The starting design is a nanobody that lies across the strands and loops of its target, large ribosomal subunit protein eL33 from the DPANN group, using its framework as well as its three CDR loops.

Starting design: QLQLVESGGGLVQPGGSLRLSCEASGFISEILSDYWYRQAPGKQRELVAFILRGGSAFYADSVKGRFTISRDNAKNTVYLQMNSLRPEDTAIYYCVTRARVGDYNDVYWGKGTPVTVSS

Target: MTKGIVVQFRRGRKTIKEKHFLLDVGAKDRPSALKLVGSSVLWKSTGGKEIKGEIKSAHGNKGLVRAIFERGLPGQAVTTEVEVSGSGTETKEKKGEKK

Predicted starting complex, target first:
Amino acid sequence: MTKGIVVQFRRGRKTIKEKHFLLDVGAKDRPSALKLVGSSVLWKSTGGKEIKGEIKSAHGNKGLVRAIFERGLPGQAVTTEVEVSGSGTETKEKKGEKK
Amino acid sequence: QLQLVESGGGLVQPGGSLRLSCEASGFISEILSDYWYRQAPGKQRELVAFILRGGSAFYADSVKGRFTISRDNAKNTVYLQMNSLRPEDTAIYYCVTRARVGDYNDVYWGKGTPVTVSS
Repeated sequence: MTKGIVVQFRRGRKTIKEKHFLLDVGAKDRPSALKLVGSSVLWKSTGGKEIKGEIKSAHGNKGLVRAIFERGLPGQAVTTEVEVSGSGTETKEKKGEKK
Repeated sequence: QLQLVESGGGLVQPGGSLRLSCEASGFISEILSDYWYRQAPGKQRELVAFILRGGSAFYADSVKGRFTISRDNAKNTVYLQMNSLRPEDTAIYYCVTRARVGDYNDVYWGKGTPVTVSS
């Protein structure tokens, strides 16, 4: 599990779709960003509101990704982190393993 | 724990300049990305500029040509040079850093430094 940060500048009317957001997810280049395509993302407000999305593509060659959320994030999301989880690596349920 | 401390804010007249600094301290394996956000009273916080691990810098349209983000890796410090300041630039400016600390890749927020542009 890793955190992404929304790197959305103030919207121009034609620059970015209402549900589409750029994220810095710590990927260093486009090949690394492409491995994250299909990953789930989750935005949480401080009040507990949750909005789900998915990484749909790499953006540029510097490791940014584009995610599409089930609805537009509120304006305060430009200052927020999202949780990135799932499919860059297959995850299997593990029965408890202990120390 | 990684800590971020912003400095360099203050009161300045329109047309003036300020240079903000954000120093990261504590246990840090690697600084990955740095961001400057700002929030004016009564408004939502917005991204102003960011710089990726490789040094590529990006800017909001409202500050392009006036603001420059840069990083000094030896000091774990990111700067925001703000020129030709306008009253609309008045806000609290926050430094945000993505860093690897041990095995963790996480995001850290500074407490903010106020900037006021007024006659």

Numbering is sequential along each chain, not by an antibody scheme, and residues belong to the binder unless called the target's. Y35 and Y37 cover target I5, while L47, F50, F58 and A60 gather around target F9. S33, Y35 and R98 make polar contacts with target D24. All structures and effects on binding here come from computation, not experiment.

## Candidate 1

Problem: F58 in CDR2 rests against target F9. What does F58->E do?

Solution: It is expected to reduce affinity. The variant cannot be placed reliably, but a charged side chain is probably a poor partner for an aromatic ring.

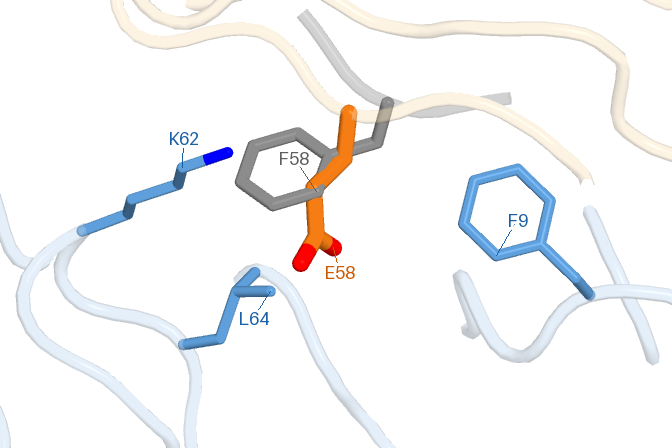
F58->E beside target F9, K62 and L64, with the old side chain gray, the new one orange and target residues blue. Dashes in these pictures mark polar contacts in a single prediction; the description keeps to bonds found in a majority of the models.

## Candidate 2

Problem: G54 in CDR2 has no consistent target contact. Does G54->S matter?

Solution: Predicted affinity is about the same, and the starting design stays. The serine only grazes target K28 and K62, and L52 gains contact with target D24, apparently to little effect.

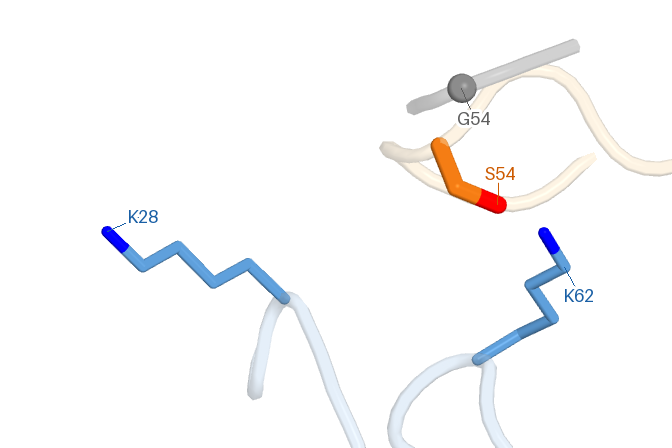
G54->S with target K28 and K62.

## Candidate 3

Problem: In CDR3, R98 forms a salt bridge with target D24, hydrogen-bonds to the backbone of target K3 and D24, and touches target V25. Y104 has no steady partner. How does R98->L + Y104->E fare?

Solution: It is expected to enhance affinity greatly and becomes the incumbent. L98 lies against target D24, and E104 brushes target M1 and T2. R53 now engages target G26 and K28, and L52 meets target D24, though some framework contacts are lost. A compact nonpolar residue at 98 may let CDR2 settle closer, but neither change is tested alone.

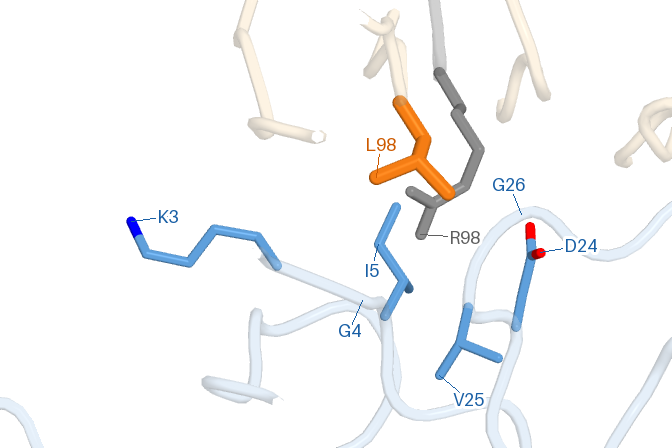
R98->L among target K3, G4, I5, D24, V25 and G26.

## Candidate 4

Problem: F58 contacts target F9, while N105 in CDR3 hydrogen-bonds to target T2, K3 and V25. What follows from F58->L + N105->D?

Solution: The pair scores below the incumbent. L58 loses target F9. D105 keeps the backbone pairing with target K3 but not the other hydrogen bonds, perhaps partly because aspartate's side chain cannot donate one. Either change could be responsible.

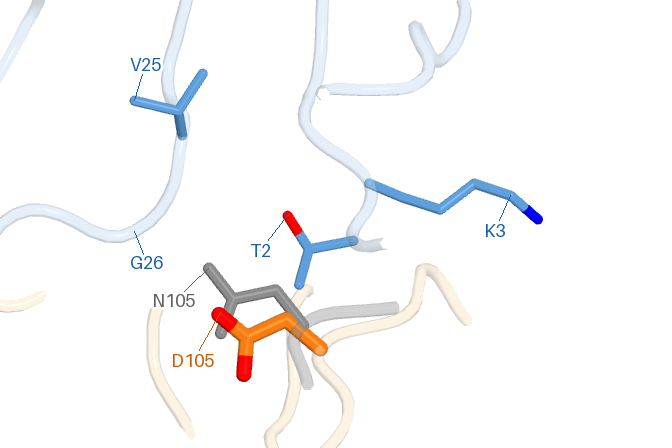
N105->D with target T2, K3, V25 and G26.

## Candidate 5

Problem: V107 in CDR3 sits against target I5 and E81. What happens with V107->D?

Solution: It is predicted to destabilize the complex severely. No dependable pose emerges, but a negative charge between a hydrophobic side chain and another acid is a likely cause.

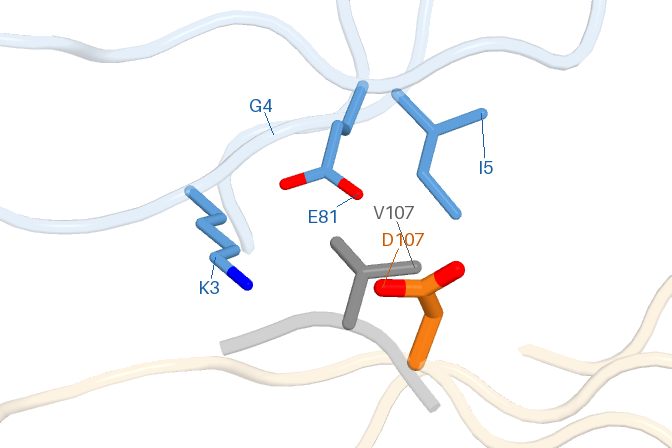
V107->D with target K3, G4, I5 and E81.

## Candidate 6

Problem: D106 in CDR3 forms a salt bridge with target K3 and lies near the like charge of target E81. What does D106->N do?

Solution: Predicted affinity is higher, making this the incumbent. N106 hardly reaches target K3, but R45 and W109 gain hydrogen bonds to the target backbone at V78 and T79 respectively, and L98 meets target I5. Relief from repulsion probably outweighs the lost salt bridge.

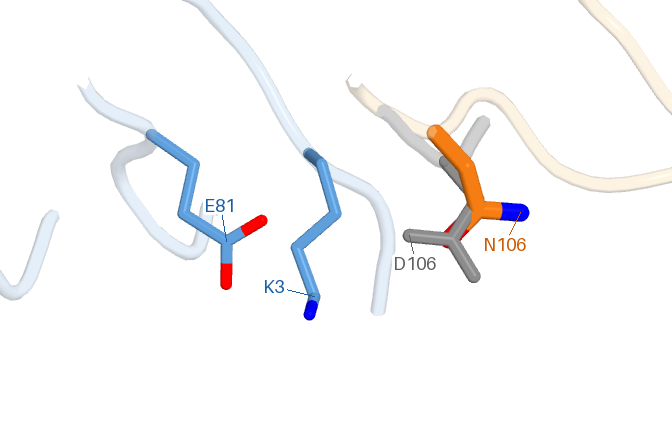
D106->N with target K3 and E81.

## Candidate 7

Problem: G54 still lacks a steady partner. How does G54->S fare in the new incumbent?

Solution: Predicted affinity is essentially unchanged, so glycine stays. Contacts gained, S54 with target K62 and L52 with target D24, may offset the loss of R45's bond to target V78 and L98's contact with target I5.

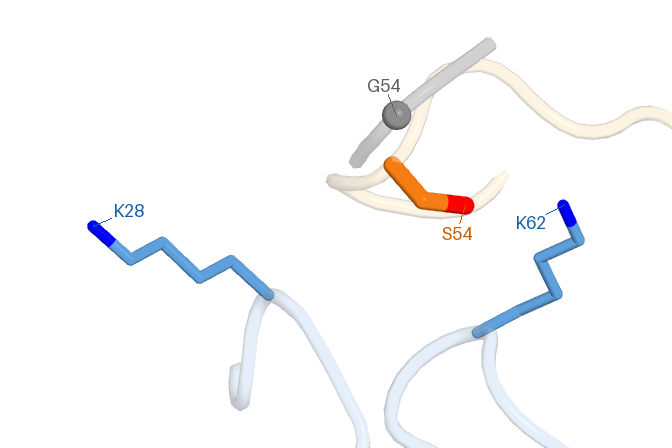
G54->S near target K28 and K62.

## Candidate 8

Problem: S33 in CDR1 hydrogen-bonds to target D24, and N105 to target T2, K3 and V25. What comes of S33->R + N105->F?

Solution: This is expected to be a much weaker binder. R33 forms a salt bridge with target D24, and F105 trades hydrogen bonds for packing against target K3, G4 and G26. The binder shifts, and F50 leaves target V7 and F9. Added bulk at either site may force the move.

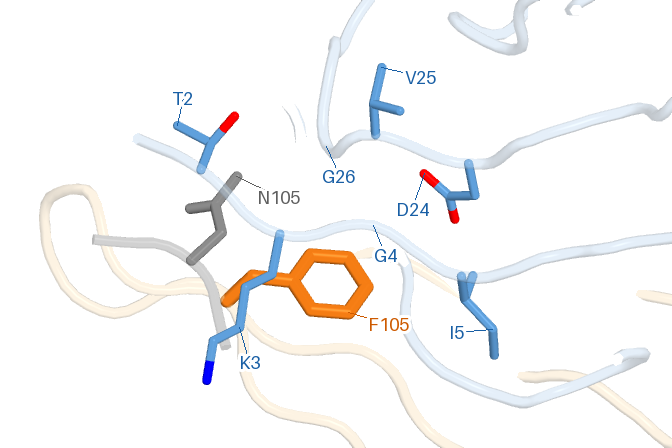
N105->F among target T2, K3, G4, I5, D24, V25 and G26.

## Candidate 9

Problem: R53 in CDR2 hydrogen-bonds to the backbone of target G26 and lies along target K28. What is the effect of R53->Q?

Solution: Predicted affinity is far lower. Q53 loses the bond and only skims target K28, while framework contacts with target V78 and T79 drop away. Arginine's reach seems to steady the wider interface.

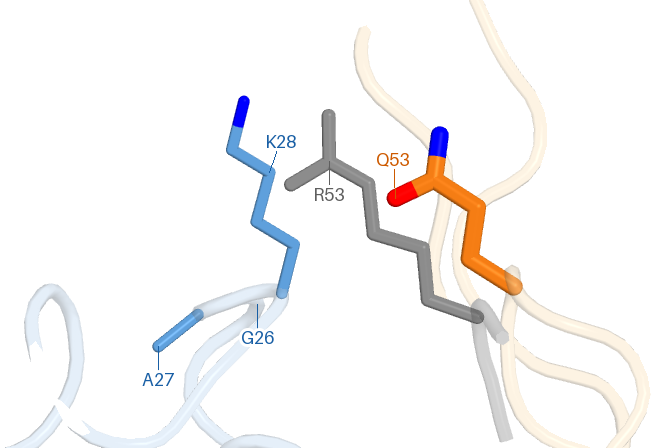
R53->Q with target G26, A27 and K28.

## Candidate 10

Problem: In CDR2, L52 leans on target K62 and L64, and Y59 grazes target F9. How does L52->H + Y59->D compare?

Solution: It scores far below the incumbent. H52 hydrogen-bonds to the backbone of target K62 but loses target L64, D59 has no stable contact, and F50 leaves target V7 and F9. Disrupted hydrophobic packing is the likely cost, from either change or both.

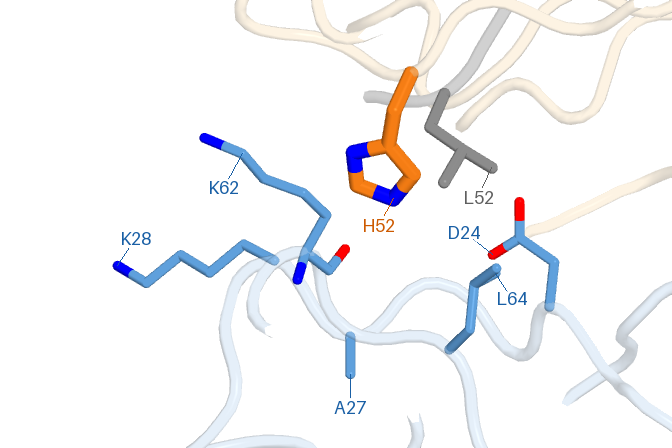
L52->H with target D24, A27, K28, K62 and L64.

## Candidate 11

Problem: S33 hydrogen-bonds to target D24, and Y59 lightly touches target F9. What does S33->T + Y59->L do?

Solution: It is expected to reduce affinity sharply. T33 keeps the bond, but L59 loses target F9, and contacts elsewhere with target V78 and I5 lapse. Crowding by threonine's methyl group or loss of the ring at 59 might contribute, though the local contacts hardly explain so large a drop.

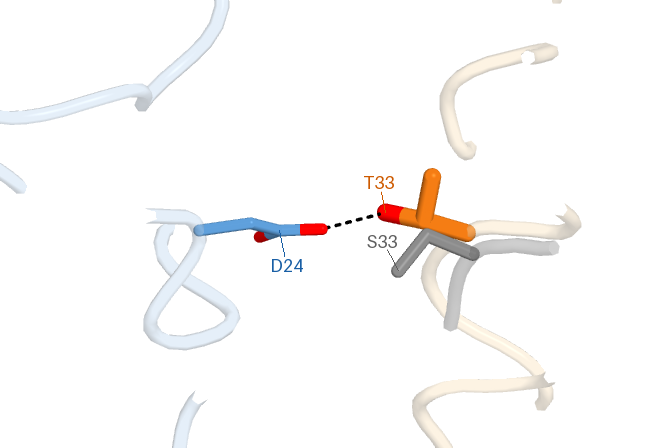
S33->T with target D24.

## Candidate 12

Problem: S56 in CDR2 contacts target K62, and N106 just reaches target K3. What about S56->T + N106->H?

Solution: The pair scores level with the incumbent and is not kept. Both contacts persist, suggesting that these sites tolerate somewhat larger, mostly neutral polar residues.

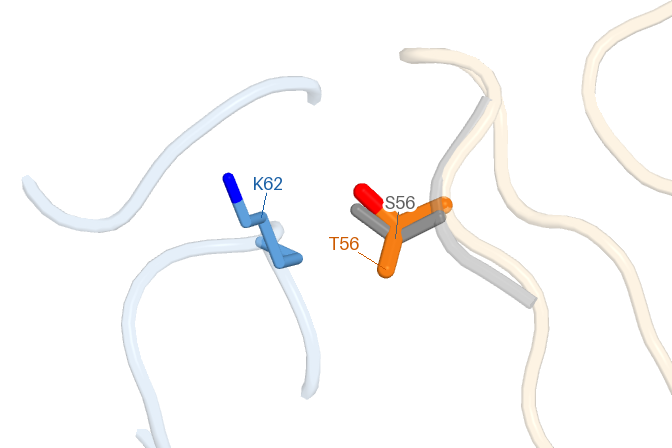
S56->T with target K62.

## Candidate 13

Problem: L98 nestles against target I5 and D24, while E104 brushes target M1 and T2. What results from L98->I + E104->A?

Solution: The pair is predicted to destabilize the complex greatly. Both positions keep their partners, yet R45, L47 and W109 lose contacts at target V78 and T79. Isoleucine's different branching or the missing charge at 104 may alter how the binder sits, but their effects cannot be separated.

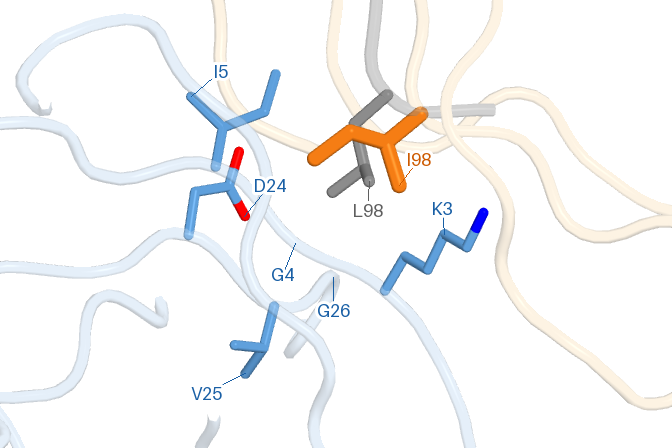
L98->I among target K3, G4, I5, D24, V25 and G26.

## Candidate 14

Problem: L98 touches both nonpolar I5 and acidic D24 on the target. How does L98->K fare?

Solution: A far weaker binder is expected, and its pose is uncertain. Together with the earlier arginine, this suggests that the site prefers leucine's nonpolar shape to a long, positive side chain, despite the nearby acid.

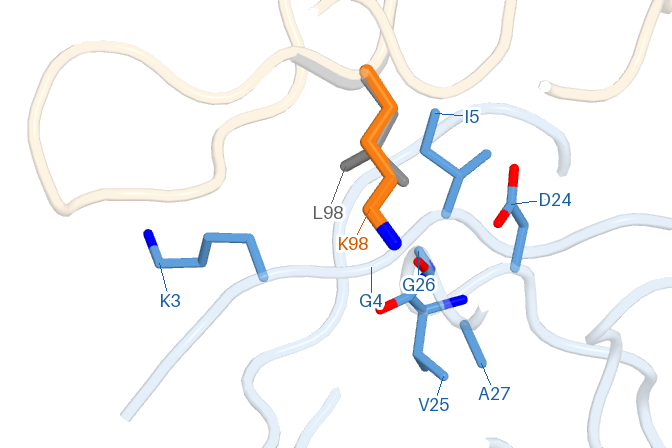
L98->K laid onto the incumbent's pose, with target K3, G4, I5 and D24 through A27.

## Candidate 15

Problem: T97 in CDR3 makes only glancing contact with target I5. What does T97->F do?

Solution: Predicted affinity is lower. The ring adds no real contact, and R45 and W109 lose their hydrogen bonds to target V78 and T79. Its bulk may disturb the neighboring framework.

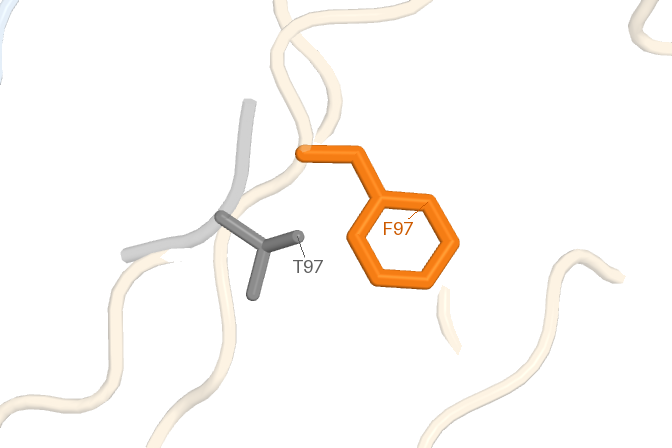
T97->F, with no target residue close enough to draw.

## Candidate 16

Problem: Y59 sits at the fringe of target F9. What happens with Y59->W?

Solution: Predicted affinity holds about steady, and the incumbent stays. W59 keeps the faint contact, although R45 loses its bond to target V78. Another aromatic ring appears to be acceptable here.

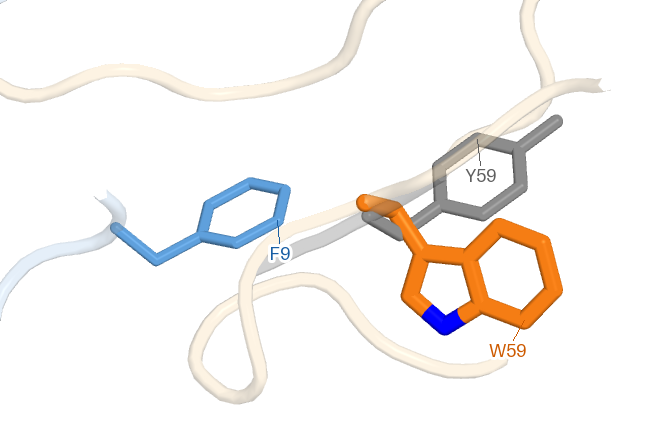
Y59->W with target F9.

## What the target wants

The best design carries R98->L + Y104->E + D106->N and is expected to be a far stronger binder than the starting design, with a confidently predicted interface.

Final design: QLQLVESGGGLVQPGGSLRLSCEASGFISEILSDYWYRQAPGKQRELVAFILRGGSAFYADSVKGRFTISRDNAKNTVYLQMNSLRPEDTAIYYCVTLARVGDENNVYWGKGTPVTVSS

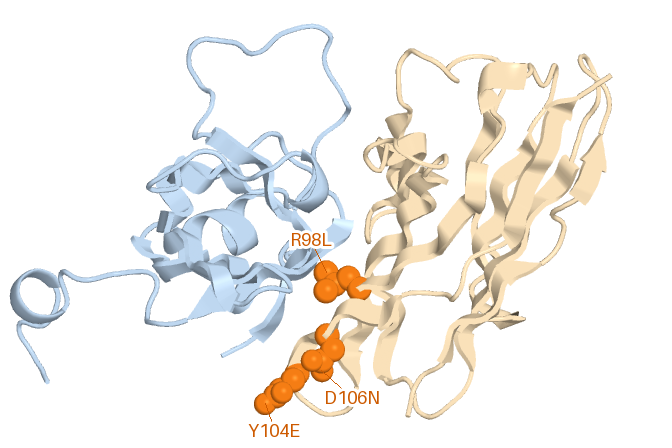
The final complex, with the target pale blue, the binder pale orange and side chains that differ from the start as orange spheres.

The predictions favor nonpolar cover for the target's hydrophobic residues: Y35, L98 and V107 over target I5, then L47, F50 and F58 around target F9, and L52 against target L64. Charged replacements at 58, 98 and 107 each lower predicted affinity on their own.

Around this core, they favor well-placed hydrogen bonds. S33 and Y35 meet target D24, the long R53 reaches the backbone of target G26, and N105 ties CDR3 to target T2, K3 and V25. Framework residues R45 and W109 hold target V78 and T79. Near target E81, neutral asparagine at 106 is preferred to aspartate. E104 is retained, though its own contribution is unknown.

Positions 54 and 56 appear to allow small polar residues, and 59 another aromatic. The predictions argue against bulk at 97 and, less certainly, against enlarging 33 or 105. They also give little reason to pursue a salt bridge at the expense of fit, since designs with one at 33, 98 or 106 score below their counterparts without it.